The starting design is a 77-residue minibinder whose two helices lie along a helical face of a CZB domain-containing protein from Betaproteobacteria.

Target sequence: MFFPRKTGAEADRRIAELAAENEALRQRAGELEETLAACRSECDETSRKLADWGRLLQNMERFGASLASTQQTMAGMAQTLKREKTEAQEAGEITNGSRDMMHHISRNLGALSDYSRQTMTTVEGLNANTEQIGGILDLIKEIADQTNLLALNAAIEAARAGEAGRGFAVVADEVRKLAERTAKATSEIGALVTTIQRDTHQAKAGIEALAGRADSVGSDGAKATESLENILALSQKVESAIALAALRSFTELAKLDHSVFKFEVYKVFMGVSEKGADDFANHTACRLGKWYYEGEGKHCFAKFDGYAAMEAPHIAVHRHGRDALAAYAAGDFAAGNRALEQMEAASLEVLACLERMAVCGESHPEIRCAA

Starting design: SSPPEQVEEPQEMKNRVARLLIIILQELIDGLQAVRIILDWLEGEGINVDATRRWKAMVEKYKSKARRAIRILEGKL

Structure prediction before any mutation:
């Protein structure tokens, strides 16, 4: 049978080499599969962590909406305080006008008192004159009655003298009739005098009641004037308290505005905002900037502690925030983070200056903003 | 403007009443004087002389009272 022996030994040796090589390859393949499985597991874990971070960043965006809602509430409070300040000033003006009216009422009561005294003097004079006239009427009545009696007696005696006395009896009878007419006229005038005396007494009582009412109005006017002085003092206190609350409210709003500004910058770095540097206001266009350069800050608070010191860090906050966004857009995250650190440092200085201003206002409640 | 009409009215009314009362008193004096003339004639005739003299004294008394009343009204004393 034809089987070469050298070939058989060489073939067996080659089979063993291939078997060893196959086993080495299978072991390497197994090791690579384990490495691949570990890599996939690590990739899956990393993917879950990224998804968890993505959800966290979405929740931080909802937090930003809460900050914006708080800004709107604080801005509304600032407008309410401004309106209340105006109302307190108007109350003071109304109170001053009412005090002027009380002075006018006081002068009119003085004039009324003078007129009442003059009228009382006239009424008393009229009463005295009517009493004197009454006394004269009583005397005329007496004289008329005696004239009547004397004339009657003269007429009787003239009639006794017969024809010679007849002319005298006629004259005596005419005097008697005159006396009777006079007594009647005197009685009628006496009734008129009694009416005048009653009317004079009623006029006197009316003037006394008027004087009593004038005194009561004068007393009420004095009480009203005291109340008006108290209201004026209260109005000034309320205006001062509102001015303090308005400054504190604005400085807290300005702090919150810059917290929202920084949060919007961080949202760009987190990948949840696409805003660039040009979408952010500079230091003159923000609410604090308008207040500082054009508004109440410049006109009313320029000498307050922290005002002058605030300008440089306020400029720096806006500049470093914009520089951070520019570095991020260029892909320079390390430069972006350094700019963010500088922004935060400047922001702390702005917050400190705003707090110093608020405390300064609270320590000097007498200071008022002129128009 | 003008003084109140009310201030002058009481004095003007008093003056008008006083003038009327003076006229009445003068008429009574004239009447008493007429009675005096009659009593003078009765005394001259011897008629009731004692009563006539008393009545003449009464006439002069009341004429005097009336003249005093006129002086009061004229002077407003």

The binder's first helix sets L21, L25, L28, V35, I38 and W41 against a largely hydrophobic stretch of the target. Its second runs back alongside, with W55, Y62, K65 and K76 meeting a more polar edge. All structures and binding outcomes here come from computation, and none has been measured.

Let's talk about V35I and A51K. Binder V35 rests on target L150, A151 and V175, while A51 has no lasting contact. The pair leaves predicted binding about the same, so the starting design remains the working design. I35 also reaches target A154 and A172, and K51 finds no steady partner. Extra contacts do not guarantee a gain.

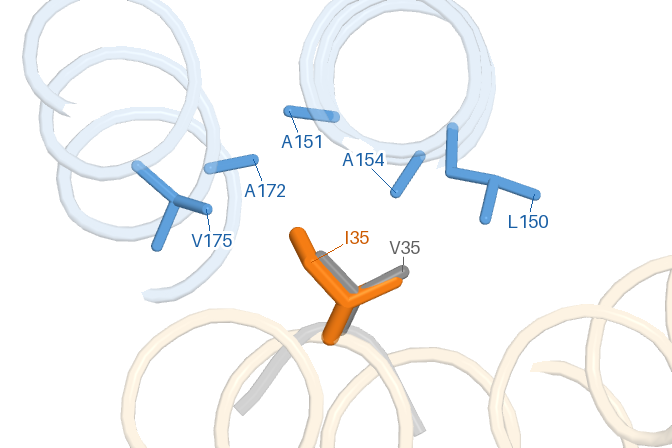
V35I near target L150, A151, A154, A172 and V175, with the old side chain gray, the new one orange and target residues blue. The close-ups each come from a single predicted structure, whose polar contacts are dashed; some don't hold up in repeat predictions, and the text doesn't count them.

Next come W55Y and K76M. W55 lies against target L150, N153 and E157, and K76 hydrogen-bonds to target Q132. Think of this mutant as a predicted upgrade to binding; both mutations enter the working design. Y55 keeps L150 and N153, while M76 trades the hydrogen bond for packing against N129, Q132 and I133. An uncharged chain may sit better beside I133, but neither mutation can be credited alone.

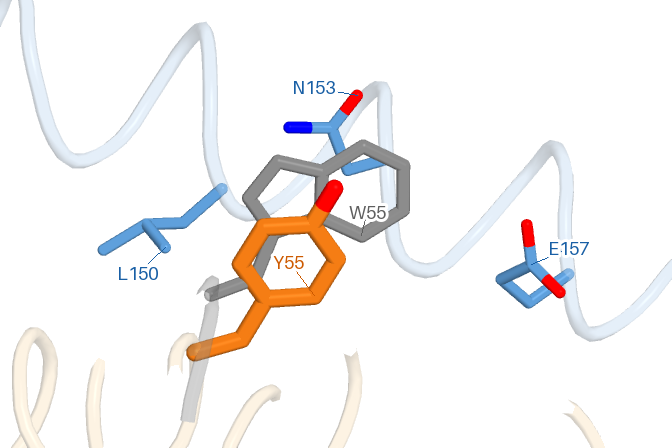
W55Y with target L150, N153 and E157.

L20P and V35T alter a leucine that only grazes target I189 and the valine seated on target L150, A151 and V175. Modelled binding deteriorates sharply, and the mutant is dropped. The binder shifts, P20 still just brushes I189, and T35 holds only L150. Proline disrupts helical hydrogen bonding, and threonine brings a hydroxyl into a nonpolar patch, so either could be responsible.

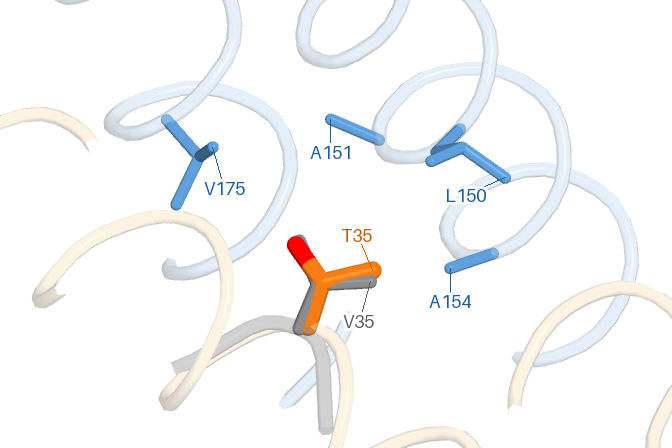
V35T with target L150, A151, A154 and V175.

A51K now appears alone, replacing a second-helix alanine with no steady target contact. Against the working design, the computed outcome is essentially flat, and A51 stays. The lysine does not engage the target either, which probably explains the indifference.

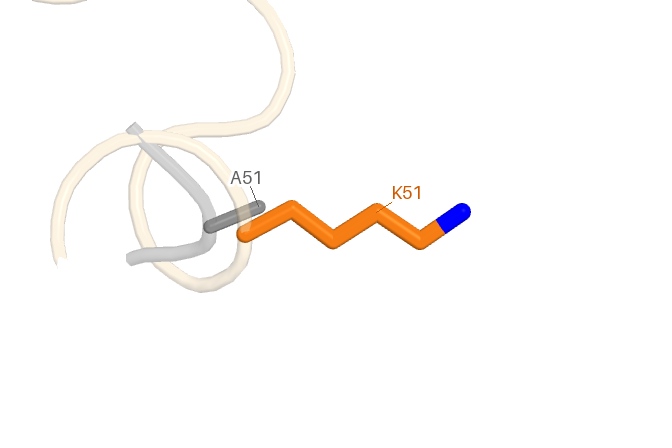
A51K, with no target residue near enough to draw.

V35I is paired with M76I. V35 touches target L150, A151 and V175, and M76 touches target N129, Q132 and I133. Under these mutations the interface is predicted to become stronger, and both are kept. I35 again adds A154 and A172, I76 retains methionine's partners, and binder L28 picks up target T147. Isoleucine plausibly fills the space among the alanines, but V35I brought no gain alongside A51K, so the benefit may depend on I76 or on the earlier changes.

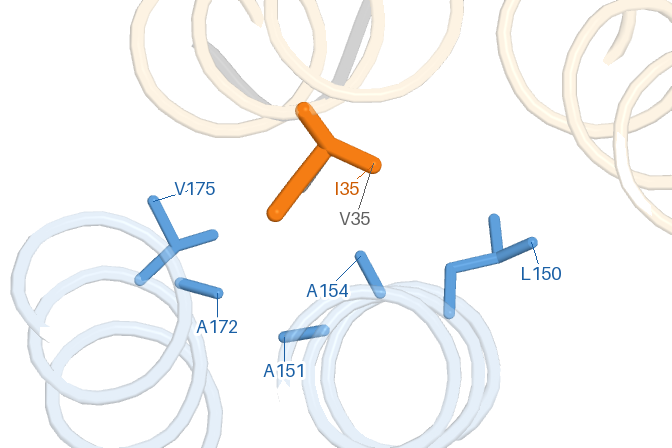
V35I with target L150, A151, A154, A172 and V175.

Consider L25V with K65M. L25 packs against target I140, while K65 leans on target L139 and forms a salt bridge with target E142. The combination is unfavorable for predicted binding and is set aside. V25 still meets I140, but M65 moves to I143 and cannot pair with the glutamate; binder Y62 also loses E142. The missing charge is a likely cost, though the shorter valine may contribute.

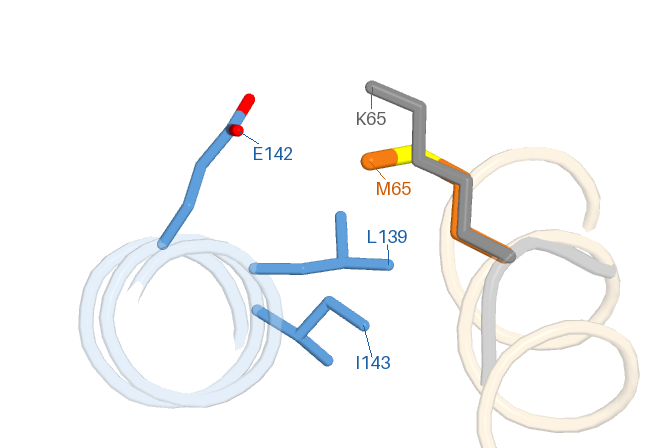
K65M with target L139, E142 and I143.

Let's turn to I38Y, which replaces an isoleucine nestled against target F168, V171 and A172. It hurts predicted binding badly, so I38 stays. Tyrosine keeps F168 but leaves V171 and A172 for A154 and A158, and binder I35 loses its hold on A154 and A172. The ring seems too large for the site, disturbing the neighboring packing as well.

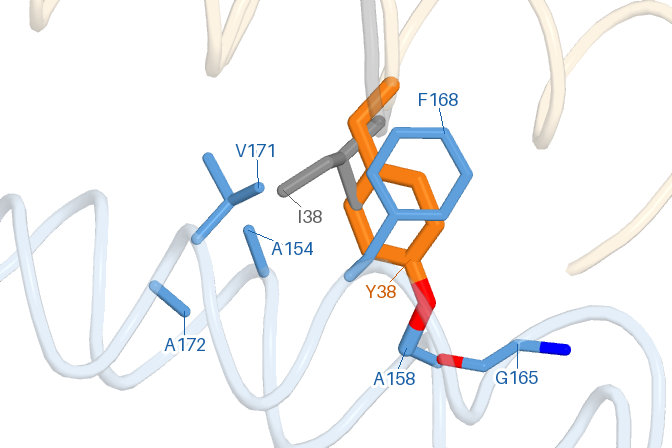
I38Y with target A154, A158, G165, F168, V171 and A172.

Q11A and I76V shorten two side chains: Q11 hardly meets target L126, and I76 covers target N129, Q132 and I133. Think of them as a neutral pair for modelled binding; neither is carried forward. A11 remains marginal and V76 keeps the same partners, suggesting that a smaller branched residue can serve there.

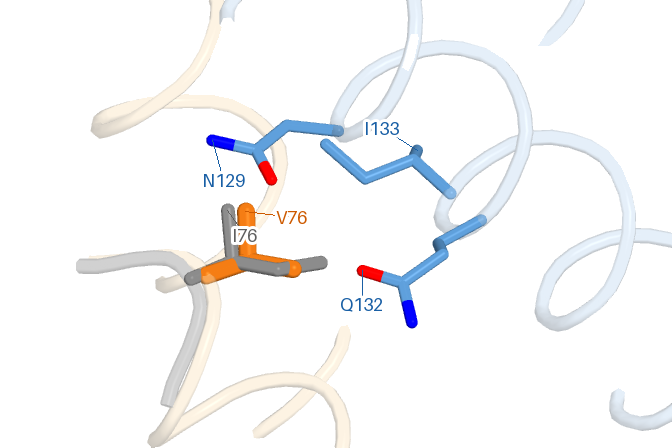
I76V with target N129, Q132 and I133.

E27Y and K65I change the glutamate resting on target L178 and the lysine that touches target L139 and pairs with target E142. Predicted binding falls below that of the working design, which stands. Y27 stays on L178 and I65 packs against L139 and I143, but the salt bridge disappears, as does Y62's contact with E142. Both mutants lacking K65 fare worse, which points to its charge, although each carries another mutation.

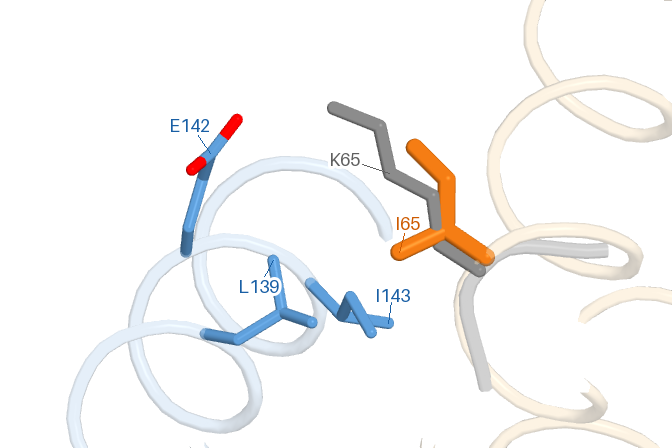
K65I with target L139, E142 and I143.

E27D shortens the acidic side chain lying on target L178. The computed result is about level with the working design, so E27 remains. Aspartate still touches L178, and binder L20 settles against target I189. With charge and partner preserved, the length apparently matters little.

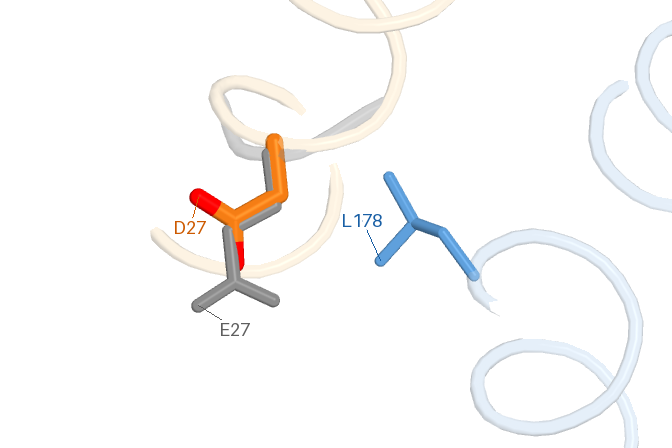
E27D with target L178.

I35Y replaces the isoleucine enclosed by target L150, A151, A154, A172 and V175. Under this mutation the interface is expected to become far weaker, and I35 is retained. No reliable bound arrangement emerges, so the new contacts are unknown. A site that accepts valine and isoleucine probably lacks room for an aromatic ring.

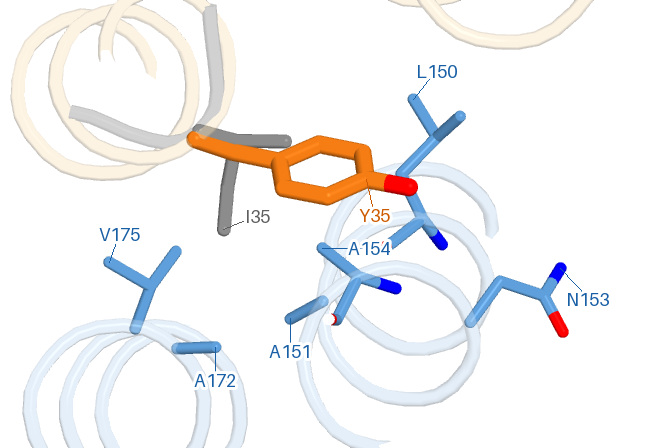
I35Y laid onto the working design's pose, with target L150, A151, N153, A154, A172 and V175.

M13E puts an acid in place of a methionine that contacts target I196. It is favorable for predicted binding and joins the working design. E13 still packs against I196, and binder V7 gains target T122. Glutamate near a helix's N-terminal end can stabilize the helix, but the contacts do not clearly explain the gain.

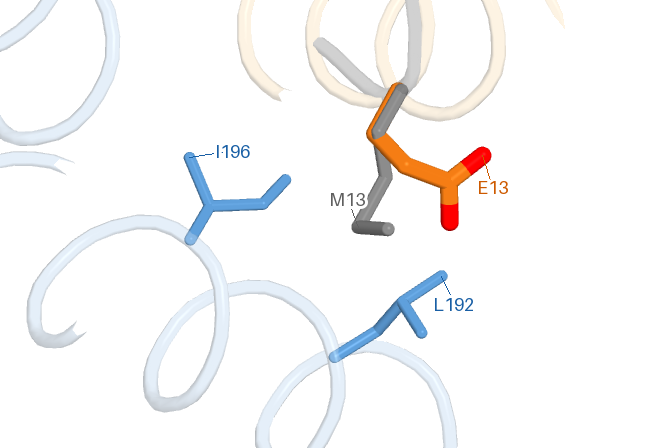
M13E with target L192 and I196.

Let's look at Y55N. Y55 packs against target L150 and N153 and hydrogen-bonds to the latter. The mutation barely changes predicted binding, and Y55 stays. N55 keeps only L150, while binder I47 takes over from N48 in touching target E157. Neither the ring nor its hydrogen bond appears essential.

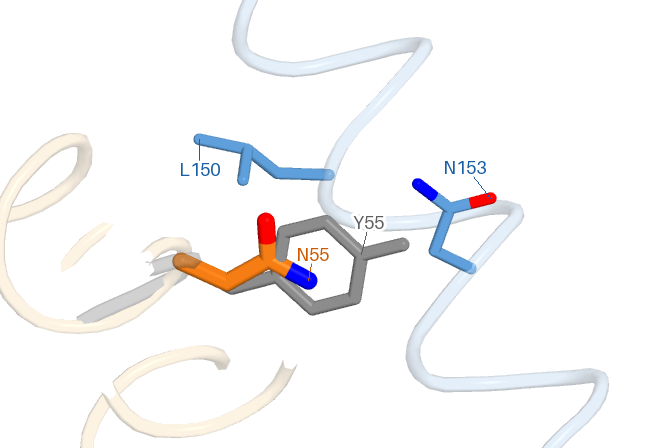
Y55N with target L150 and N153.

The best design overall carries M13E, V35I, W55Y and K76I. It is predicted to bind far better than the starting design, with a confidently modelled interface.

Final design: SSPPEQVEEPQEEKNRVARLLIIILQELIDGLQAIRIILDWLEGEGINVDATRRYKAMVEKYKSKARRAIRILEGIL

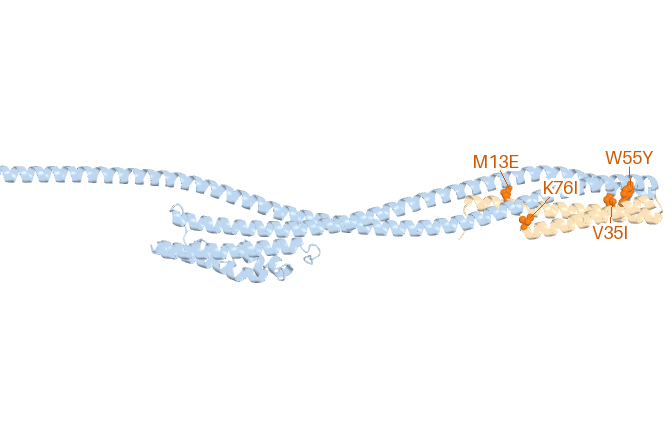
The final complex, with the target pale blue, the binder pale orange and the side chains that differ from the start as orange spheres.

For this target, the predictions favor a hydrophobic first-helix face with compact, branched side chains at its center: I35 among target L150, A151, A154, A172 and V175, and I38 against target F168, V171 and A172. Binder L21, L28, W41 and Y62 extend the interface, though they were never varied. Along the edges, the models prefer glutamate to methionine at 13, and appear to favor lysine at 65 opposite target E142 and isoleucine or valine at 76 near target I133. Positions 51 and 55 look tolerant, and 27 accepts either acid. The predictions argue most clearly against tyrosine at 35 or 38 and, on the evidence of paired mutations only, against proline at 20, threonine at 35 and losing the charge at 65.